# Nanobody variants against the ClpS adaptor

The target is the ATP-dependent Clp protease adaptor ClpS from Actinomycetota.

Target sequence: MAATKRGPARESAPATQRKNRTEPPYNVLLHNDWSNSMTRVVLVLRRVVPGMTFARATGIMLEAHTRGKSVVKSCHRELAELYEERLEAEGLTASVERA

Starting nanobody, numbered sequentially along the chain: EVQLVESGGGLVQAGGSLRLFCAASGFTVSEYTMAWLRQAPGKRREWVALIYGDGSPAYAKSVKDRFTISRDNAKNTVSLQMNSLKPEDTAIYFCAKNPFTWGKPINSWGQGTQVTVSS

This is the structural model for those sequences.
Amino acid sequence: MAATKRGPARESAPATQRKNRTEPPYNVLLHNDWSNSMTRVVLVLRRVVPGMTFARATGIMLEAHTRGKSVVKSCHRELAELYEERLEAEGLTASVERA
Amino acid sequence: EVQLVESGGGLVQAGGSLRLFCAASGFTVSEYTMAWLRQAPGKRREWVALIYGDGSPAYAKSVKDRFTISRDNAKNTVSLQMNSLKPEDTAIYFCAKNPFTWGKPINSWGQGTQVTVSS
Repeated sequence: MAATKRGPARESAPATQRKNRTEPPYNVLLHNDWSNSMTRVVLVLRRVVPGMTFARATGIMLEAHTRGKSVVKSCHRELAELYEERLEAEGLTASVERA
Repeated sequence: EVQLVESGGGLVQAGGSLRLFCAASGFTVSEYTMAWLRQAPGKRREWVALIYGDGSPAYAKSVKDRFTISRDNAKNTVSLQMNSLKPEDTAIYFCAKNPFTWGKPINSWGQGTQVTVSS
């Protein structure tokens, strides 16, 4: 387990250990689409994303409705791609982009 | 009356390229989200690429980095540059206007253009 580099001191050189080495976050985007109802979008967001509340899922859905897209979650690339895959498996239109 | 006409499809070898065009009439493409969708034999219609009114694109994972959606406002057209084509890209490709979709079916897309990628 790589509790190794938690160091609060962010921290170090020569070294490849400088804090600018943290991976940048990626955004999981939900896009408005033409095959899902508003209710289904909210329910899928709650099922796919741990800790997603009805209030937040509704806000994401309404933002995608009015602006075309909304950020569902920001996280590192591999996890963002997993959420993208899960949302698409439920029939939503999703993509990933660097934050 | 809203019309969308797709063109540019054809037969191409794997690894090749094609450019699809969507000519729109009855509305201004830059005022709406425009989309390319595709339907392969025996499969449901799936999204390929979107272009928003501000010009921002989005792509399905299976085509990201290989396909590029673009728009020519003067000609009122949307195009899809498809590079590094694979046999699994074989499908009928449709252009669609997408301004309001949660809870409403699409009623504005064209007849489609066939793309066939041989291995």

Every structure and every effect on binding described here is computed, not measured.

## CDR2 and CDR3 along target His31 to Asn36

The first variant is Tyr52Arg, in the binder's CDR2. Tyr52 lies against target His31, Gly68 and Lys69, and hydrogen bonds to His31 and the Gly68 backbone. Introducing Tyr52Arg is predicted to lower binding sharply. The variant has no reliable bound structure, so its contacts are unknown, but a flexible, charged chain is probably a poor substitute for a ring that both packs and hydrogen bonds.

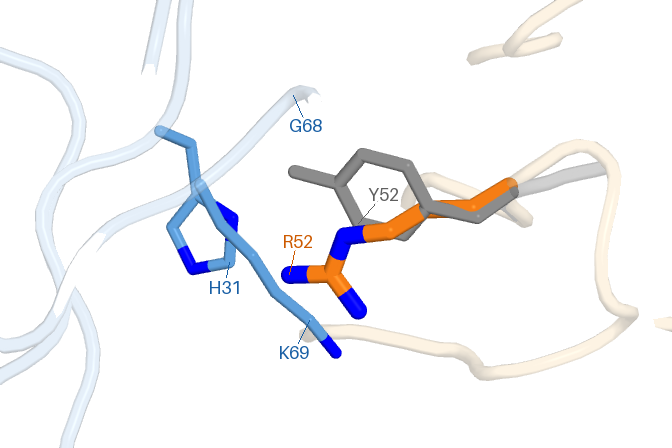
Tyr52Arg laid onto the parent pose, with the old side chain in gray, the new one in orange, and target His31, Gly68 and Lys69 in blue. These views use one predicted model apiece and draw its polar contacts as dashes; the discussion ignores those that don't recur across predictions.

Phe100Gly removes a CDR3 ring that has no steady contact with the target. This mutation in the binding region favors binding in the prediction, and the variant becomes the parent sequence. The Gly100 backbone hydrogen bonds to target Asn32, and binder Thr101 comes to rest against target His65. Losing the ring may let the loop settle closer to the surface.

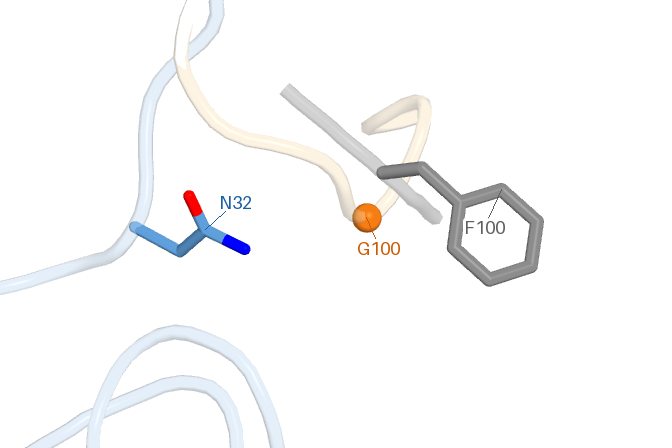
Phe100Gly beside target Asn32.

Ile106Tyr changes a CDR3 residue that leans on target Trp34. Predicted affinity after the mutation: reduced. Tyrosine still touches Trp34, so the contacts do not explain the loss.

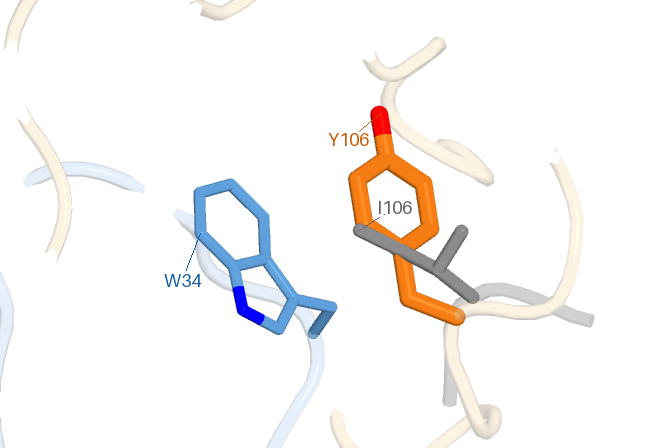
Ile106Tyr beside target Trp34.

Consider Gly103Tyr, at a CDR3 glycine whose backbone hydrogen bonds to that of target Asn36. Relative to the parent sequence, modelled affinity is lowered. Tyr103 only grazes Asn36, and binder Trp102 loses its hydrogen bond to the backbone of target Met61. The added bulk seems to disturb both this position and its neighbor.

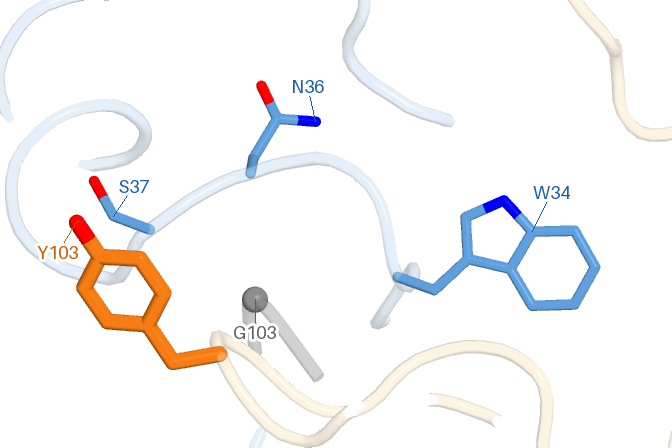
Gly103Tyr with target Trp34, Asn36 and Ser37.

Ala58Gln lengthens a CDR2 side chain that just reaches target His31 and Ser95. As a result of the mutation, much of the predicted affinity is lost. The binder can no longer be placed with confidence, and one possibility is that glutamine needs more room than this site offers.

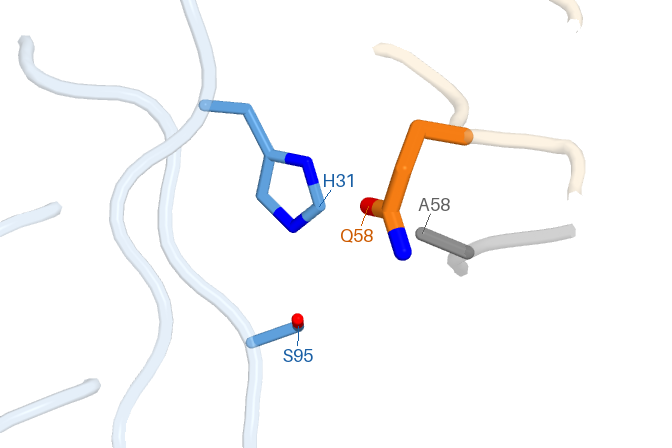
Ala58Gln with target His31 and Ser95.

Gly103Trp puts an indole at the glycine that pairs with the backbone of target Asn36. Introducing it is expected to lower binding. Trp103 makes only glancing contact with target Asn36, Met38 and His65, and the backbone bond from binder Gly100 to target Asn32 disappears. Both aromatic replacements cost the Asn36 bond and another nearby, which suggests that the loop needs to stay compact here.

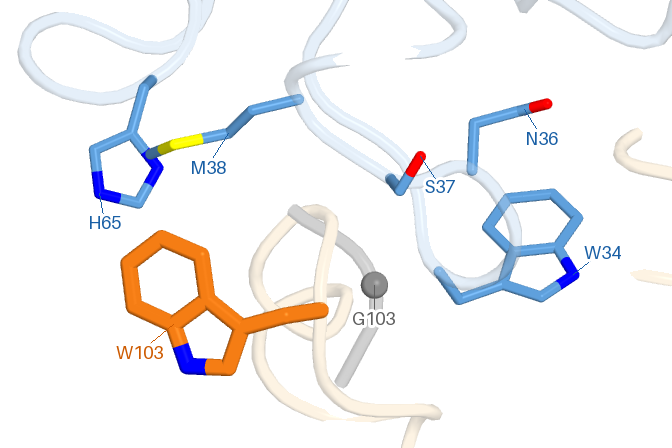
Gly103Trp with target Trp34, Asn36, Ser37, Met38 and His65.

## Around target His31 and Asn32

Leu50Tyr replaces a CDR2 leucine that rests on target His31. In the model, this change to the binding region favors binding, and it joins Phe100Gly in the parent sequence. Tyr50 keeps the His31 contact, reaches target Thr93 and hydrogen bonds to the backbone of target Asn32. The ring probably covers more surface while holding its hydroxyl within reach of the backbone, a bond that the leucine side chain cannot make.

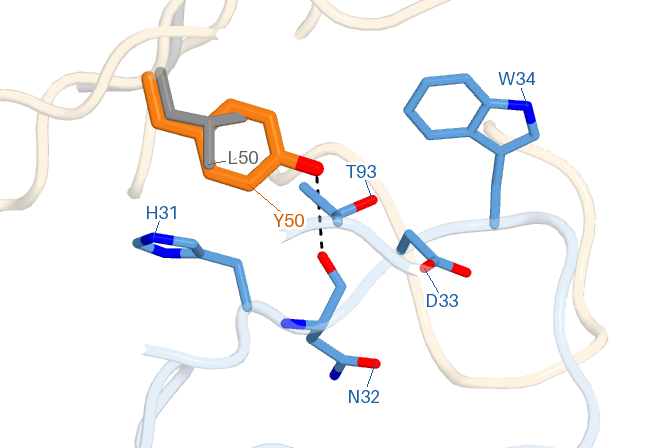
Leu50Tyr with target His31, Asn32, Asp33, Trp34 and Thr93.

Gly100Leu restores a side chain where the binder's backbone bonds to target Asn32. Computed affinity after the mutation: reduced. Leu100 keeps that bond, but binder Thr101 loses the backbone hydrogen bond to target Asp33 that it makes in the current parent sequence. The cost may come from a shift in the adjoining stretch of loop.

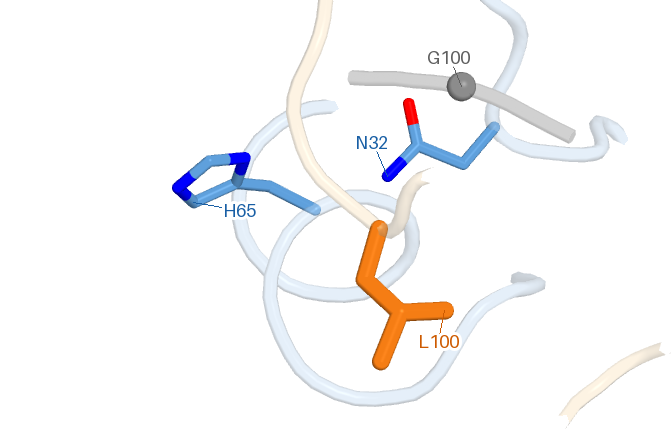
Gly100Leu with target Asn32 and His65, the parent binder laid onto the variant's pose.

Consider Gly100Tyr, at the same backbone contact with target Asn32. Compared with the parent sequence, predicted affinity is lowered. Tyr100 lies against Asn32, but the hydrogen bond is gone. Glycine fares better here than phenylalanine, leucine or tyrosine, so small size or backbone freedom is the likely advantage.

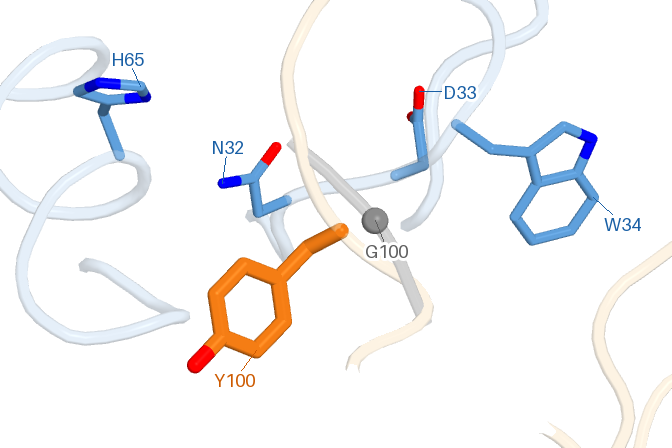
Gly100Tyr with target Asn32, Asp33, Trp34 and His65.

Tyr52Ser keeps a hydroxyl but removes the ring that meets target His31, Gly68 and Lys69. As a result, a large share of the modelled affinity is lost. No dependable binding arrangement emerges. Serine is presumably too short to supply the packing or to put its hydroxyl where tyrosine does.

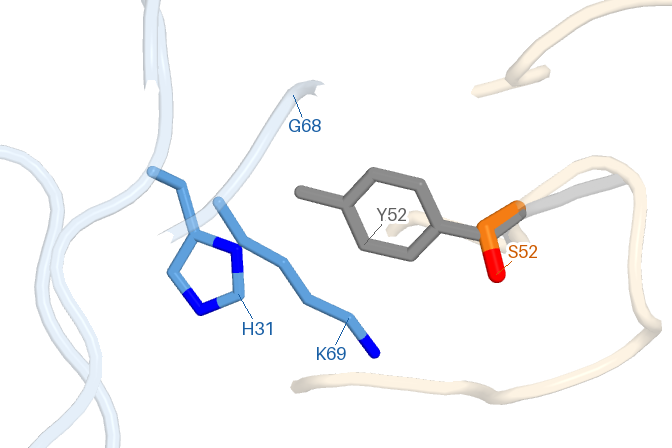
Tyr52Ser laid onto the parent pose, with target His31, Gly68 and Lys69.

Tyr50Gln exchanges the residue that contacts target His31, Thr93 and the Asn32 backbone for a flexible amide. Introducing it is predicted to weaken binding greatly. Gln50 merely brushes His31. In the binder's framework, Trp47 loses its hydrogen bond to target Glu88, while the Lys61 backbone gains one to that residue. Polarity alone apparently cannot replace the ring, and the neighboring framework seems to shift without it.

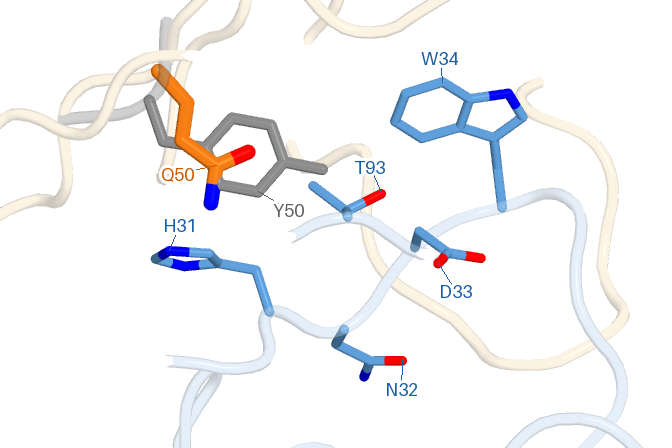
Tyr50Gln with target His31, Asn32, Asp33, Trp34 and Thr93.

## CDR3 near target His65, and the CDR2 face

Thr101Lys alters the CDR3 residue whose backbone pairs with that of target Asp33. This mutation has an essentially neutral influence on predicted binding and is not carried forward. Lys101 instead lies along target His65 and hydrogen bonds to its backbone, while binder Trp102 trades contact with target Met38 for Ser37. The gains and losses may roughly cancel.

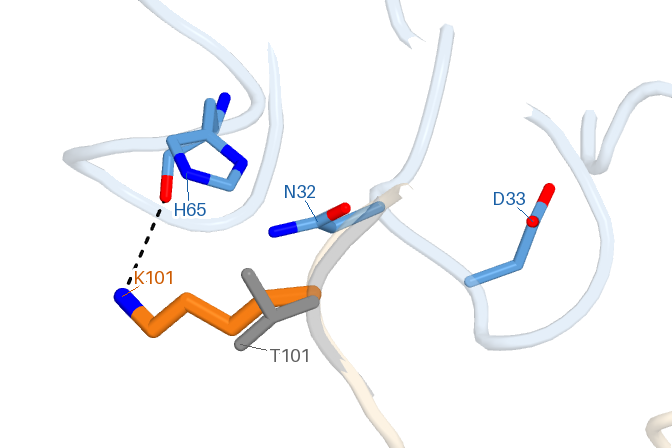
Thr101Lys with target Asn32, Asp33 and His65.

Tyr52Trp enlarges the aromatic group against target His31, Gly68 and Lys69 and removes its hydroxyl. Expected affinity after the mutation: greatly reduced. The modelled complex is too uncertain to yield contacts. Aromatic character alone appears insufficient, perhaps because the indole differs in shape and in where it can donate a hydrogen bond.

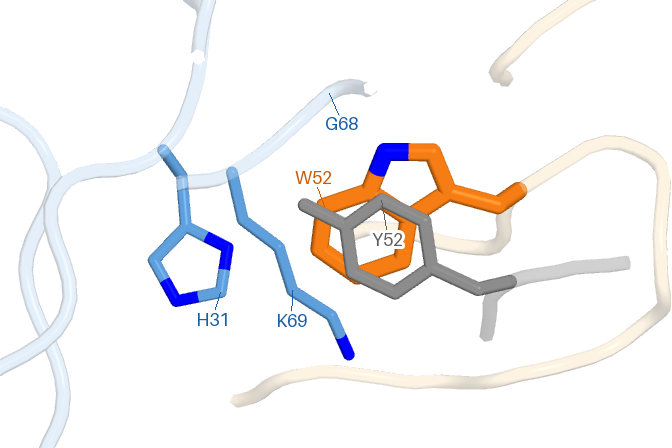
Tyr52Trp with target His31, Gly68 and Lys69.

Consider Tyr50Ala, which leaves a methyl group in place of the side chain spanning target His31, Asn32 and Thr93. Relative to the parent sequence, computed affinity is much lower. The binder's position on the target becomes uncertain. Taken with the leucine and glutamine results, this suggests that the site rewards tyrosine's combination of broad packing and a polar tip.

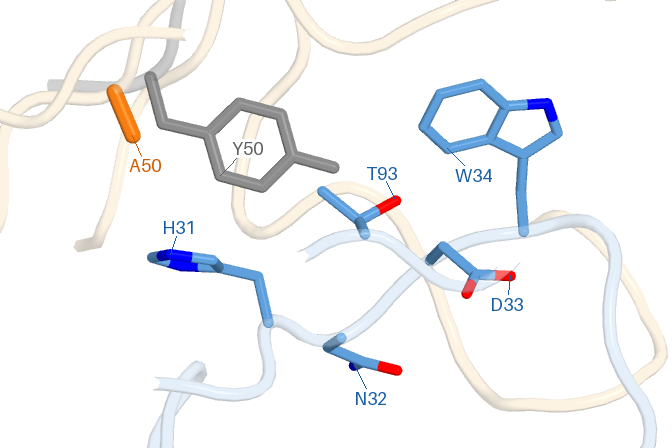
Tyr50Ala with target His31, Asn32, Asp33, Trp34 and Thr93.

Tyr52Phe deletes only the hydroxyl from the residue that hydrogen bonds to target His31 and the Gly68 backbone. As a result, predicted affinity falls steeply. There is no trustworthy bound structure to inspect, but the mutation isolates the hydroxyl and implies that its hydrogen bonds are central to this contact.

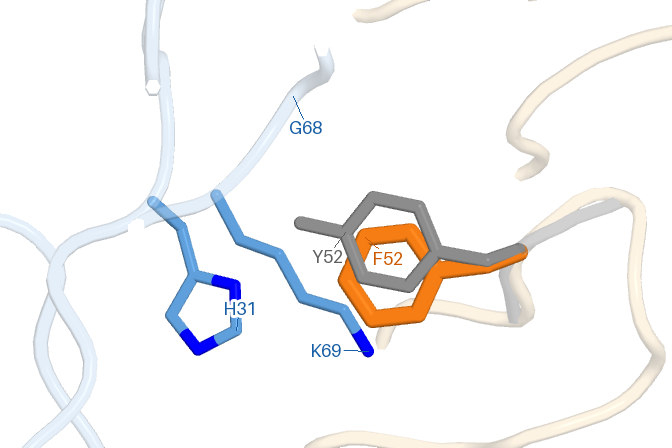
Tyr52Phe laid onto the parent pose, with target His31, Gly68 and Lys69.

Tyr52Asn offers a short amide to the patch formed by target His31, Gly68 and Lys69. Introducing it is expected to lower binding severely. Again the model cannot settle on a placement. Asparagine can hydrogen bond, but probably lacks the reach and flat surface of tyrosine.

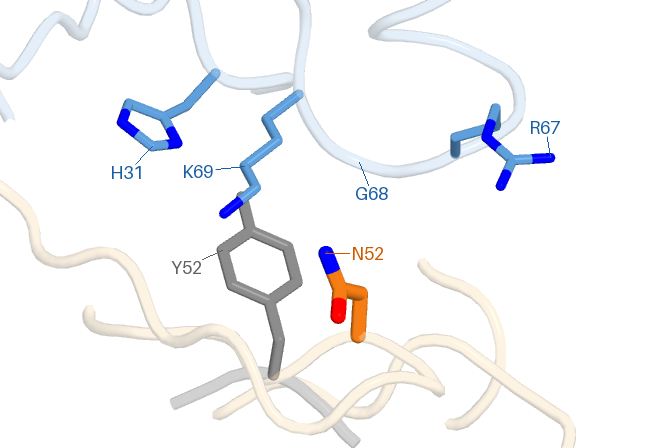
Tyr52Asn with target His31, Arg67, Gly68 and Lys69.

Thr101Ser trims a methyl group from the residue that bonds to the backbone of target Asp33. This change in the binding region is about neutral for modelled binding, and the parent sequence keeps threonine. Ser101 retains the backbone bond and adds a hydrogen bond to target His65. As with lysine, a new bond to His65 brings no clear benefit, so the side chain here seems to matter little.

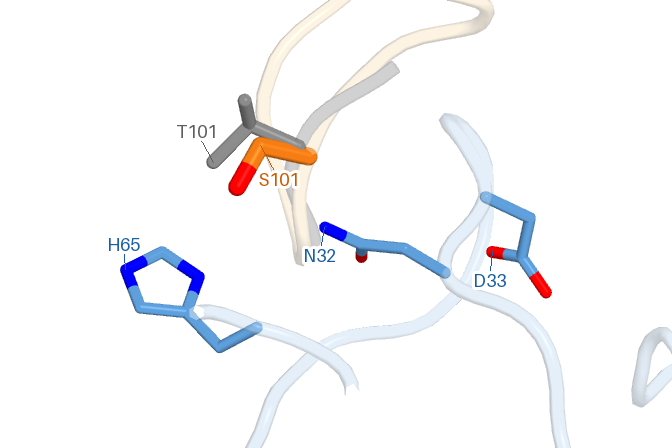
Thr101Ser with target Asn32, Asp33 and His65.

Ala58Thr adds a hydroxyl and a methyl group where alanine lightly touches target His31 and Ser95. Predicted affinity after the mutation: reduced. Thr58 sits against His31 and hydrogen bonds to Ser95, so its contacts do not account for the decline. Crowding is a possible reason, and would fit the greater loss with the longer glutamine.

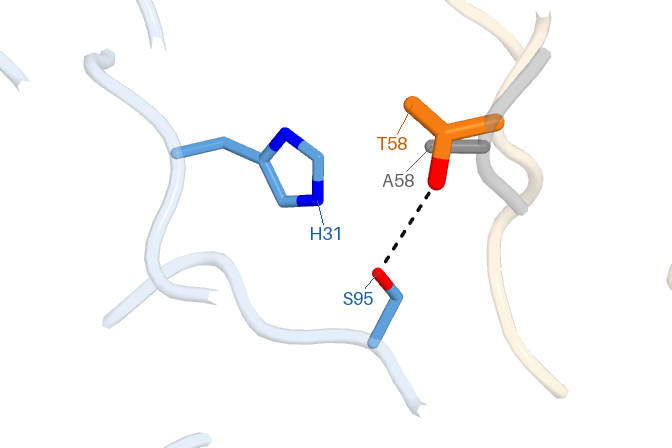
Ala58Thr with target His31 and Ser95.

## The whole interface

The best design carries Phe100Gly and Leu50Tyr. It is predicted to bind far better than the starting nanobody, and its interface is modelled with confidence.

Final sequence: EVQLVESGGGLVQAGGSLRLFCAASGFTVSEYTMAWLRQAPGKRREWVAYIYGDGSPAYAKSVKDRFTISRDNAKNTVSLQMNSLKPEDTAIYFCAKNPGTWGKPINSWGQGTQVTVSS

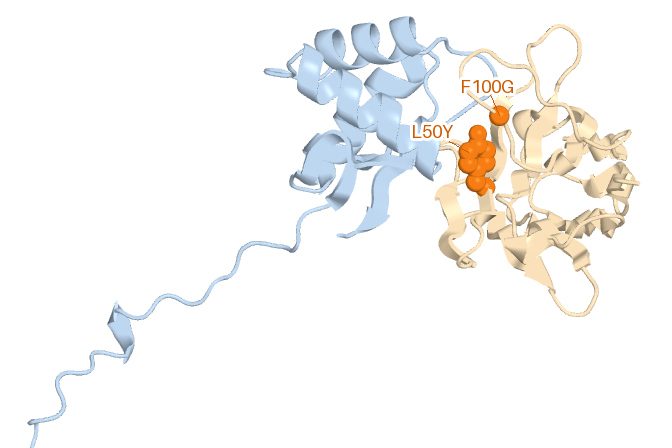
The final complex, with the target in pale blue, the binder in pale orange, and the Leu50Tyr and Phe100Gly sites as orange spheres.

The predictions favor a binder with two CDR2 tyrosines against target His31. Tyr50 extends to target Thr93 and the Asn32 backbone, while Tyr52 reaches target Gly68 and Lys69. Every replacement tried at position 52, even phenylalanine, is heavily penalized.

In CDR3, binder Trp102 makes the broadest contact, including the hydrophobic target residues Leu30, Met38, Val41 and Met61, although no variant tests it directly. Around it, binder positions 100, 101 and 103 use their backbones to bond to target Asn32, Asp33 and Asn36. The predictions favor glycine at 100 and 103 and accept threonine, serine or lysine at 101.

Target Trp34 is met by binder Ile106, which is preferred over tyrosine, and by the untested framework residues Leu37 and Trp47. The changes to avoid, on these predictions, are replacing either CDR2 tyrosine, adding bulk at the two CDR3 glycines and enlarging binder Ala58, even when the larger residue offers an extra hydrogen bond.